Antibody design against a bacterial cytoplasmic protein

The target is a bacterial cytoplasmic protein with this sequence: MEPHDICFGLNRQTDEESLAAFLRLFSQPRLLETLIPRLSEEEIHRLVETLTGLMRTHLKEAEYHELFLGDSEHHHH

The starting antibody Fv, numbered sequentially along each chain, is: VH: QVQLVQSGAEVKKPGASVKVSCKASGFTPGFYHDHWVRQAPGQRLEWMGWISTDDGETIYDAKFQGRVTITRDTSASTAYMELSSLRSEDTAVYYCARQLQFQPWKEVWGQGTLVTVSS VL: DIVMTQSPDSLAVSLGERATINCKSSQSLLRSSNKINALAWYQQKPGQPPKLLIYWASHRLSGVPDRFSGSGSGTDFTLTISSLQAEDVAVYYCKQFLKRHTFGGGTKVEIK

In silico complex, binder last:
Amino acid sequence: MEPHDICFGLNRQTDEESLAAFLRLFSQPRLLETLIPRLSEEEIHRLVETLTGLMRTHLKEAEYHELFLGDSEHHHH
Amino acid sequence: QVQLVQSGAEVKKPGASVKVSCKASGFTPGFYHDHWVRQAPGQRLEWMGWISTDDGETIYDAKFQGRVTITRDTSASTAYMELSSLRSEDTAVYYCARQLQFQPWKEVWGQGTLVTVSS
Amino acid sequence: DIVMTQSPDSLAVSLGERATINCKSSQSLLRSSNKINALAWYQQKPGQPPKLLIYWASHRLSGVPDRFSGSGSGTDFTLTISSLQAEDVAVYYCKQFLKRHTFGGGTKVEIK
């Protein structure tokens, strides 16, 4: 999905594809290096809480360790 | 909550210019396109152009290229449409509309500004 | 420049009957990059700004009644109101938005 095709609110499939594309763009190193120093402490905490909450709600502990932390050999139970 | 409020009605003579303002309020920070659309009495809608709120890039319809100038004042959260060399055929209601870049189906329209061009 | 042609110019339909509005573009509105049609449908009632109903030719917005549907691809598009209601009396416009935007001439829908 190209950046100009990102669209939210039309249907579920497009929202999922758009979110994946949006997050890939947001995670680009030059963007993060520029943006993060400009965020307030409150903005940083709110973002971390939102992202952590999503992983805690929708991932099993083993998936969190494997996919986010990169710890594929030793899963916690 | 979110709204676009346009400047009041205007009466102009042929050959003059008009500048209509569109003030945005209640919008969260974001990337928007601000469009201008006009409608002569009993006629179709005509898209005139838009301006990006991030870098000020403009795109104009060919019919208005050379006569229309769309600008913005970021500090005042206001877009402007200026139409020059007015003719009686330019008598219309002029609308601004704001479109959110990543949810472009979320459009907010101004109330419209009647511009009357008469001798 | 892309020319947008709507037909008919006006349409009188009995309550509960089907209304069909056609829109034709002089060029294909199908974006080659993502296979999406850059066409929207708007409703406008007297004294009001236009209201967006359908985006990407066939995607009905949240809050728009199910009786509204859009179809077509490329150069030929249709807005259908499956069971006309009194509140649907309005002028309907198609709009292309590949790069620049162009409205069709409009179709006035009335109760017969």

All structures and binding outcomes here are computed predictions, with no measurements behind them.

Heavy-chain P104, in CDR-H3, has no assignable contacts, since the starting antibody cannot be placed reliably on the target. Is P104F an upgrade for binding? No, it is a predicted downgrade, and the starting design remains the parent sequence. The variant's placement is also uncertain, so contacts cannot explain the result.

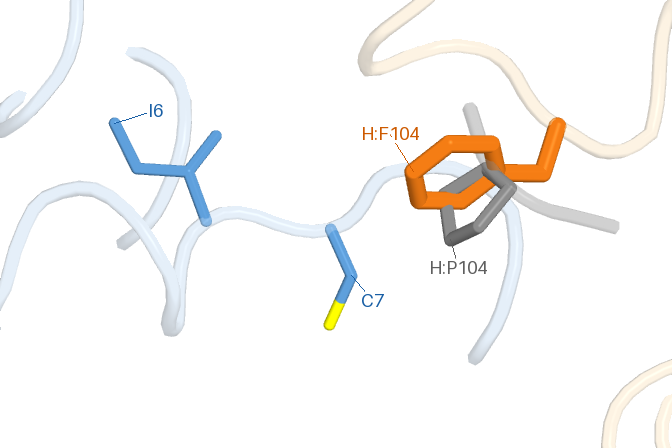
Heavy-chain P104F near target I6 and C7, with the old side chain gray, the new one orange and target residues blue. Dashes in these pictures mark polar contacts in a single prediction; only those that persist from model to model count as bonds in the text.

Neighboring heavy-chain Q103 likewise has no defined partner. How does binding shift, if at all, with Q103Y? It is predicted to shift upward, and this design becomes the parent sequence. The antibody now takes a defined position, with the tyrosine against target F8. An aromatic ring probably suits that phenylalanine better than a flexible, polar glutamine does.

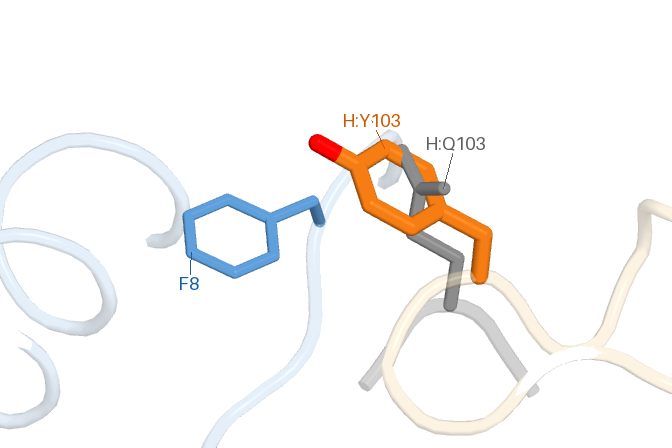
Heavy-chain Q103Y beside target F8.

Light-chain I36, in CDR-L1, rests against target L10. Does I36L improve recognition? No, predicted recognition is about the same, and the parent sequence stays. The leucine only grazes target L10 and T14. The antibody shifts, bringing heavy-chain P104 onto target C7 and light-chain N34 onto target D5, while light-chain Y55 and W56 lose contacts. These gains and losses may cancel.

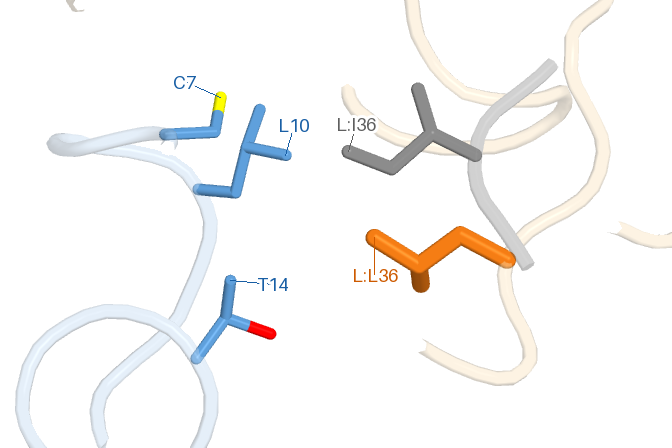
Light-chain I36L with target C7, L10 and T14.

Heavy-chain F102, in CDR-H3, nestles against target I6, F8 and F22 and forms a backbone-to-backbone hydrogen bond with F8. Light-chain H59, in CDR-L2, touches target L10 and hydrogen-bonds to its backbone. Does the F102V/H59Q variant hold on more tightly? Seemingly not; its predicted grip loosens greatly, and it is discarded. No dependable binding position remains. Valine may be too small for that hydrophobic patch, though either substitution could be responsible.

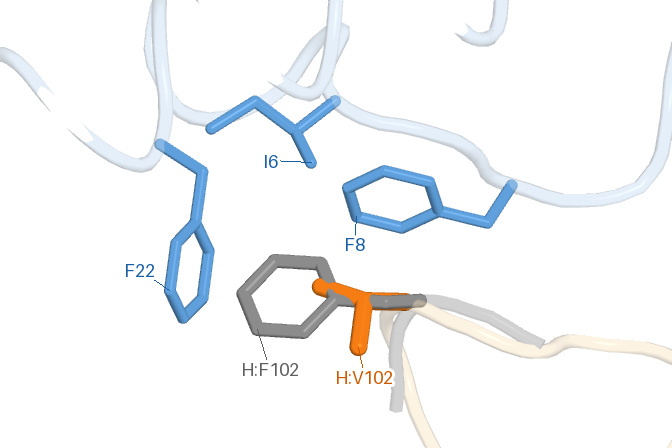
Heavy-chain F102V with target I6, F8 and F22.

Light-chain S33, in CDR-L1, hydrogen-bonds to target D5, and light-chain W56, in CDR-L2, lies along target C7 through L10. Is light-chain S33G/W56I, with heavy-chain F102L at the hydrophobic patch, an upgrade? No, it is a predicted sideways move and is not kept. The leucine retains target F8, F22 and the backbone bond but loses I6. The glycine cannot make serine's bond, and the isoleucine reaches only target L10. As the antibody shifts, new CDR-H3 contacts with target C7, G9 and L10 may compensate.

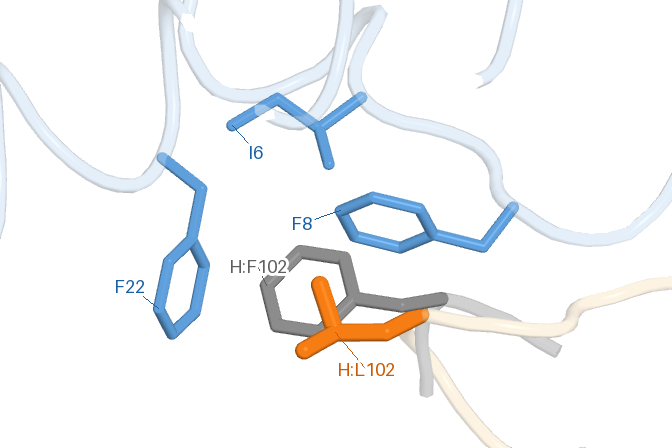
Heavy-chain F102L with target I6, F8 and F22.

Light-chain N34, in CDR-L1, skims target D5 and C7. How does binding shift with light-chain N34D/W56Y and heavy-chain F102T, which also replace two aromatic residues touching target F8? The prediction shifts sharply downward, so the parent sequence stands. The variant cannot be placed with confidence. Threonine offers less nonpolar surface, and aspartate might repel target D5, but neither effect is isolated.

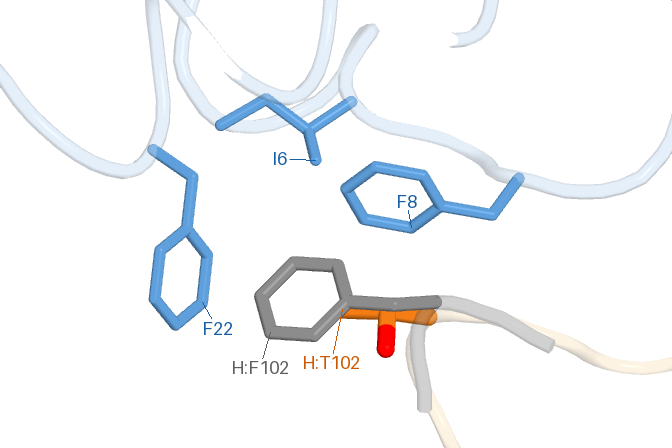
Heavy-chain F102T, overlaid on the earlier design's pose, with target I6, F8 and F22.

Light-chain Y55, a framework residue, hydrogen-bonds to the backbone of target G9. Does Y55I, with heavy-chain F102R at the hydrophobic patch, improve recognition? No, predicted recognition worsens, and both substitutions are dropped. The binding position becomes uncertain. A charge among nonpolar side chains could be costly, as could losing the tyrosine's hydrogen bond.

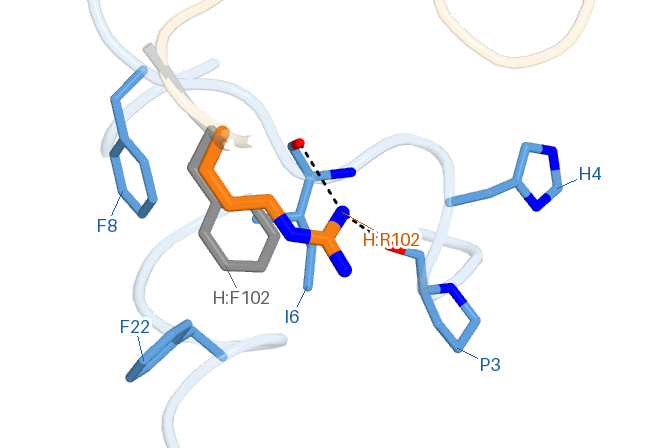
Heavy-chain F102R with target P3, H4, I6, F8 and F22.

Light-chain W56 still covers target C7 through L10. Does the W56R variant hold on more tightly? Seemingly yes, according to the prediction, and it becomes the parent sequence. Arginine touches target C7 and L10 and hydrogen-bonds to the D5 backbone. The antibody shifts so that light-chain R31 forms a salt bridge, and light-chain N34 a hydrogen bond, with target D5. Light-chain S33 and Y55 lose their hydrogen bonds, and light-chain I36 leaves target L10. The polar network around the acidic residue probably outweighs these losses.

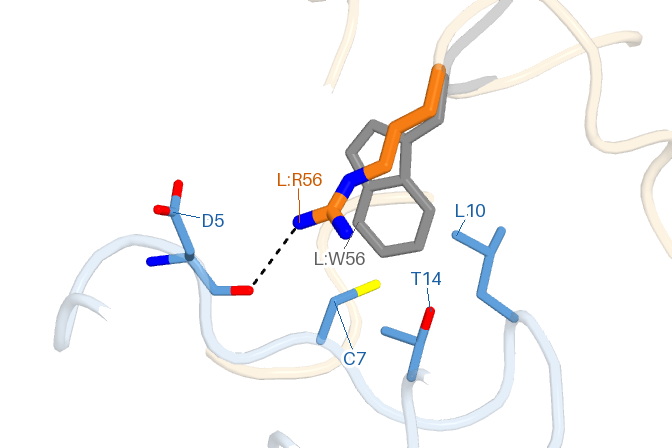
Light-chain W56R, with the old binder overlaid on the new pose, near target D5, C7, L10 and T14.

Heavy-chain Y103 leans on target F8. Is Y103I an upgrade over the parent sequence? No, it is a large predicted downgrade, and tyrosine stays. The antibody no longer settles into a reliable position. Hydrophobicity alone seems insufficient here: a flat ring probably fits target F8 in a way that neither branched isoleucine nor the original glutamine can.

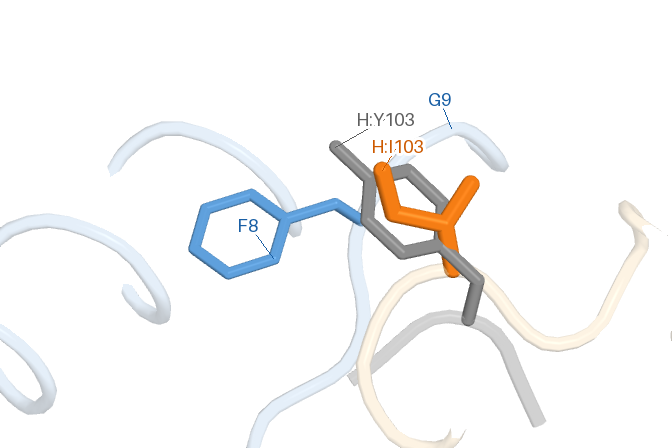
Heavy-chain Y103I with target F8 and G9.

Heavy-chain W105, in CDR-H3, touches target G9 and hydrogen-bonds to the F8 backbone. Light-chain I36 now meets target D5, and light-chain R56 engages target D5, C7 and L10. How does binding shift with heavy-chain W105D and light-chain I36L/R56S? It hardly shifts in the prediction, and the parent sequence is retained. The aspartate finds no lasting partner, and the leucine and serine make only glancing contacts. Repositioning may compensate, as heavy-chain P104 reaches target L10 and light-chain S33 regains its bond to target D5.

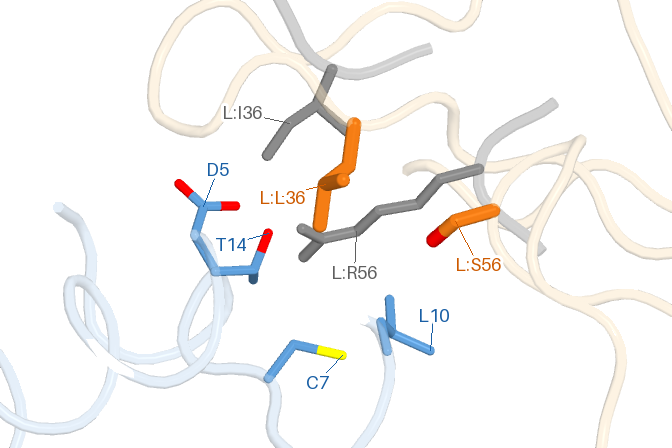
Light-chain I36L/R56S with target D5, C7, L10 and T14.

Heavy-chain Y103 and P104 sit against target F8 and C7, respectively. Does Y103F/P104L improve recognition? No, predicted recognition worsens greatly, and the pair is dropped. No trustworthy arrangement of the complex emerges. Proline may hold CDR-H3 in a useful shape, although this design cannot separate its loss from that of the tyrosine hydroxyl.

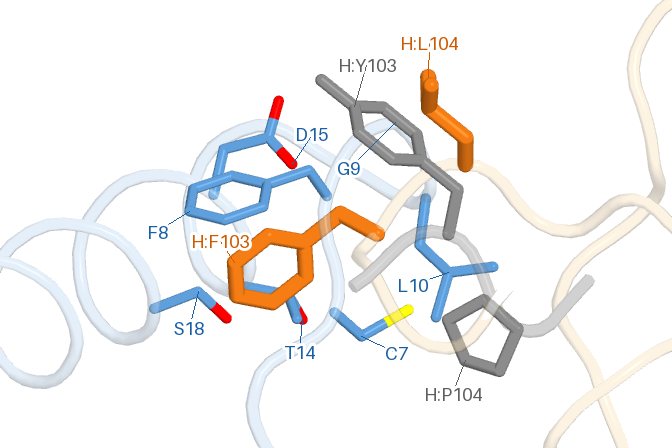
Heavy-chain Y103F/P104L, overlaid on the earlier design's pose, with target residues including C7, F8, G9 and L10.

Light-chain N34 touches and hydrogen-bonds to target D5, while light-chain H59 touches target L10 and bonds to its backbone. Does the N34S/H59N variant hold on more tightly? Seemingly yes; its modelled grip tightens, and it becomes the parent sequence. Serine keeps the bond to target D5. Asparagine stays against target L10 but hydrogen-bonds to target N11 instead. Smaller polar side chains may fit these sites more comfortably, though neither substitution can be credited alone.

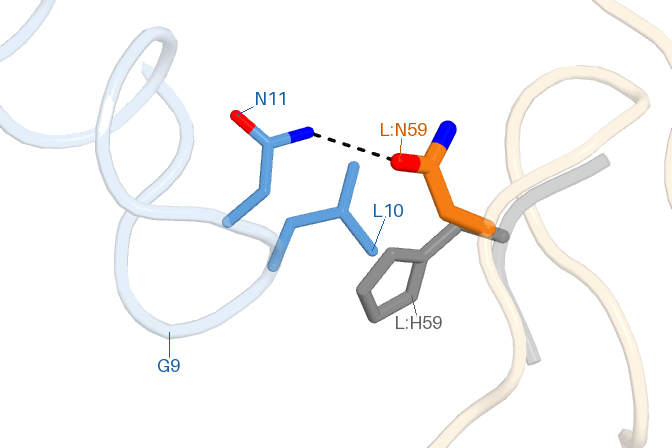
Light-chain H59N with target G9, L10 and N11.

Heavy-chain T53, in CDR-H2, has no persistent target contact. Heavy-chain W105 covers target G9 and L10 and bonds to the F8 backbone, and light-chain I36 adjoins target D5. Is heavy-chain T53S/W105I with light-chain I36L an upgrade? Yes, it is a predicted upgrade, and all three enter the parent sequence. The serine remains unengaged, the isoleucine keeps target G9 and L10 without the hydrogen bond, and the leucine keeps target D5. Light-chain Y55 replaces light-chain R56 against target C7, while light-chain R31 and S34 lose their polar links to target D5. Better nonpolar fit is possible, but the contacts do not clearly explain the gain.

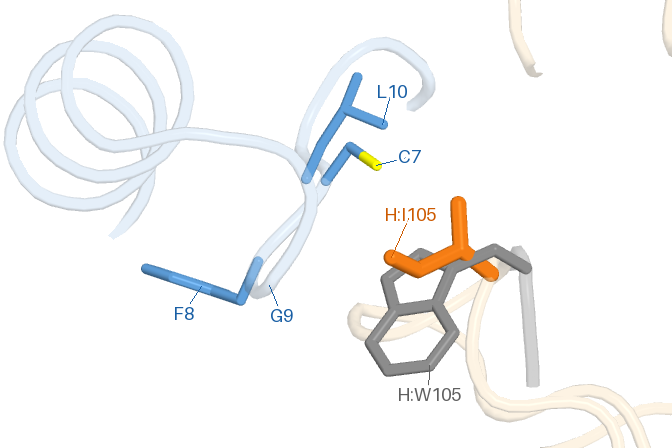
Heavy-chain W105I with target C7, F8, G9 and L10.

Light-chain L36 lies against target D5, and light-chain L61, in CDR-L2, just brushes target L10. How does binding shift with L36E/L61Y? It is predicted to fall steeply, and neither substitution is kept. The antibody loses its defined placement. Glutamate may repel target D5, or the bulkier tyrosine may crowd the interface.

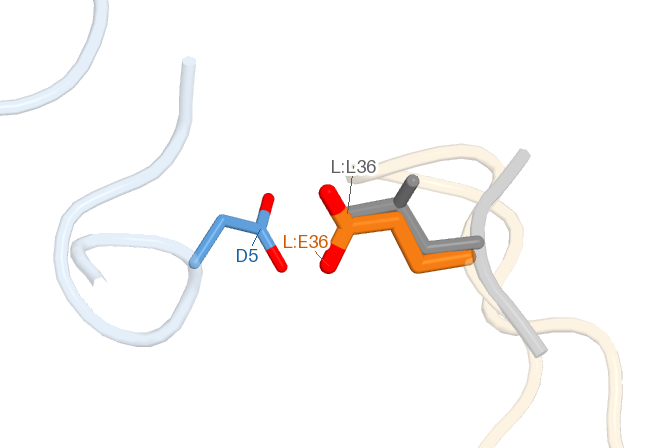
Light-chain L36E, overlaid on the earlier design's pose, beside target D5.

Heavy-chain F102 contacts target I6, F8 and F22, heavy-chain I105 covers target G9 and L10, and light-chain N59 meets target L10. Does heavy-chain F102L/I105S with light-chain N59E improve recognition? No, computed recognition is far worse, and the parent sequence stays. Leucine again loses target I6, serine makes only faint contacts, and glutamate remains against target L10. Reduced nonpolar packing and a charge beside that leucine may both contribute, despite new contacts from heavy-chain K106 and light-chain L61.

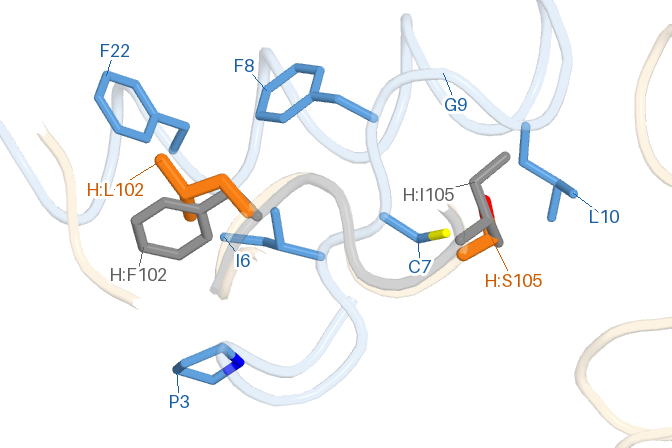
Heavy-chain F102L/I105S with target residues including I6, F8, G9, L10 and F22.

Light-chain Y55 now rests on target C7 and L10, while heavy-chain F102 fills its hydrophobic patch. Does the variant with heavy-chain F102V and light-chain Y55F hold on more tightly? Seemingly not; its predicted grip is much looser, and it is set aside. The antibody moves, leaving valine grazing target Y64 and the new phenylalanine without a stable partner. Both designs containing F102V fare badly, suggesting a lost anchor, although neither tests it alone.

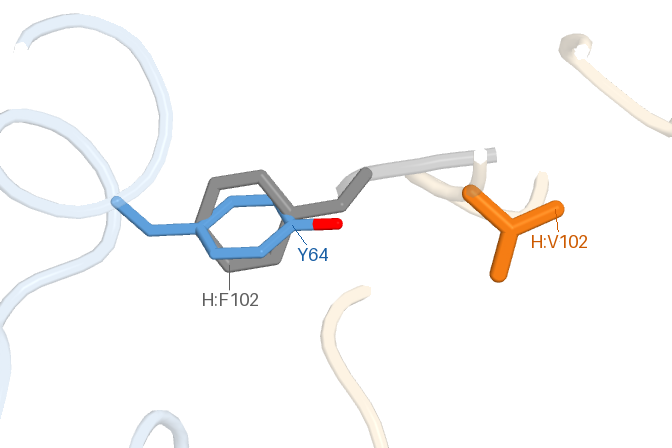
Heavy-chain F102V, with the old binder overlaid on the new pose, near target Y64.

Heavy-chain F102 and Y103 both press on target F8, with the former also reaching target I6 and F22. Is F102T/Y103Q an upgrade? No, it is a large predicted downgrade, and both rings stay. The replacements touch the same target residues and preserve the backbone bond, so contact partners alone do not explain the drop. Smaller, polar side chains probably bury this surface less effectively.

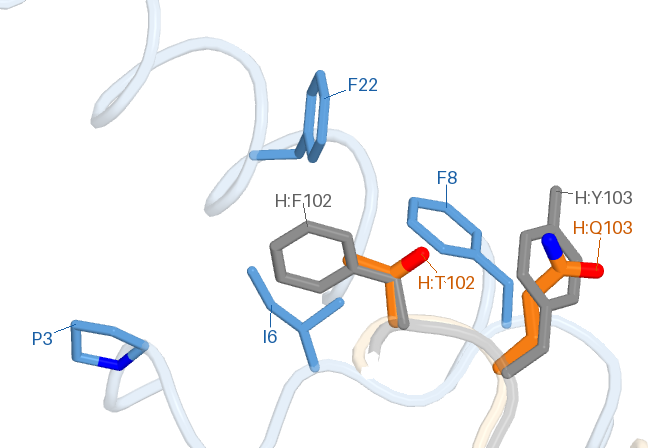
Heavy-chain F102T/Y103Q with target P3, I6, F8 and F22.

Heavy-chain Y103 contacts target F8, while light-chain S34 now scarcely reaches target D5. How does binding shift with Y103F/S34N? It is predicted to stay about level, and the parent sequence is unchanged. Phenylalanine keeps the contact with target F8. Asparagine touches and hydrogen-bonds to target D5, which light-chain L36 releases. The tyrosine hydroxyl thus seems dispensable, hinting that heavy-chain P104L drove the earlier Y103F/P104L loss, though the backgrounds differ.

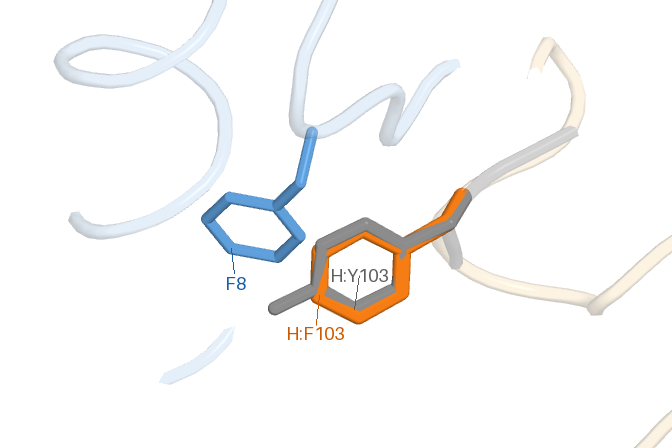
Heavy-chain Y103F beside target F8.

The best design overall carries heavy-chain T53S/Q103Y/W105I and light-chain N34S/I36L/W56R/H59N. It is predicted to bind far better than the start, with moderate confidence in its modelled interface. Its sequence is: VH: QVQLVQSGAEVKKPGASVKVSCKASGFTPGFYHDHWVRQAPGQRLEWMGWISSDDGETIYDAKFQGRVTITRDTSASTAYMELSSLRSEDTAVYYCARQLQFYPIKEVWGQGTLVTVSS VL: DIVMTQSPDSLAVSLGERATINCKSSQSLLRSSSKLNALAWYQQKPGQPPKLLIYRASNRLSGVPDRFSGSGSGTDFTLTISSLQAEDVAVYYCKQFLKRHTFGGGTKVEIK

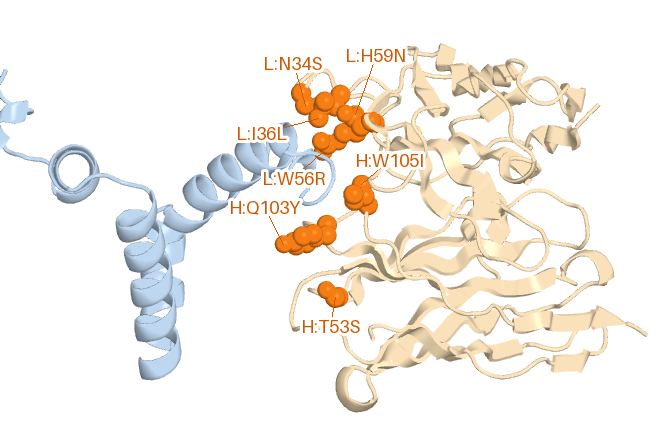
The final complex, with the target pale blue, the binder pale orange and side chains that differ from the start as orange spheres.

The predictions favor a binder that follows the target from H4 to L10, with CDR-H3 supplying much of the nonpolar contact. They favor phenylalanine at heavy-chain 102, against target I6, F8 and F22 and backbone-bonded to F8, although this position is never varied alone. Heavy-chain 103 appears to need an aromatic ring against target F8. Proline at heavy-chain 104 meets target C7, and isoleucine at heavy-chain 105 suits target G9 and L10.

On the light chain, the predictions favor arginine over tryptophan at 56, where it bonds to the backbone of target D5. With less direct support, they favor light-chain R31 against target H4, an aliphatic residue at light-chain 36 beside target D5, light-chain Y55 over target C7 and L10, and a small, neutral polar residue at light-chain 59 beside target L10.

They disfavor losing the ring at heavy-chain 103 or putting a bulky residue in place of heavy-chain P104. Judging from combined substitutions, it also seems best to avoid valine, threonine or arginine at heavy-chain 102, and acidic side chains at light-chain 34, 36 or 59.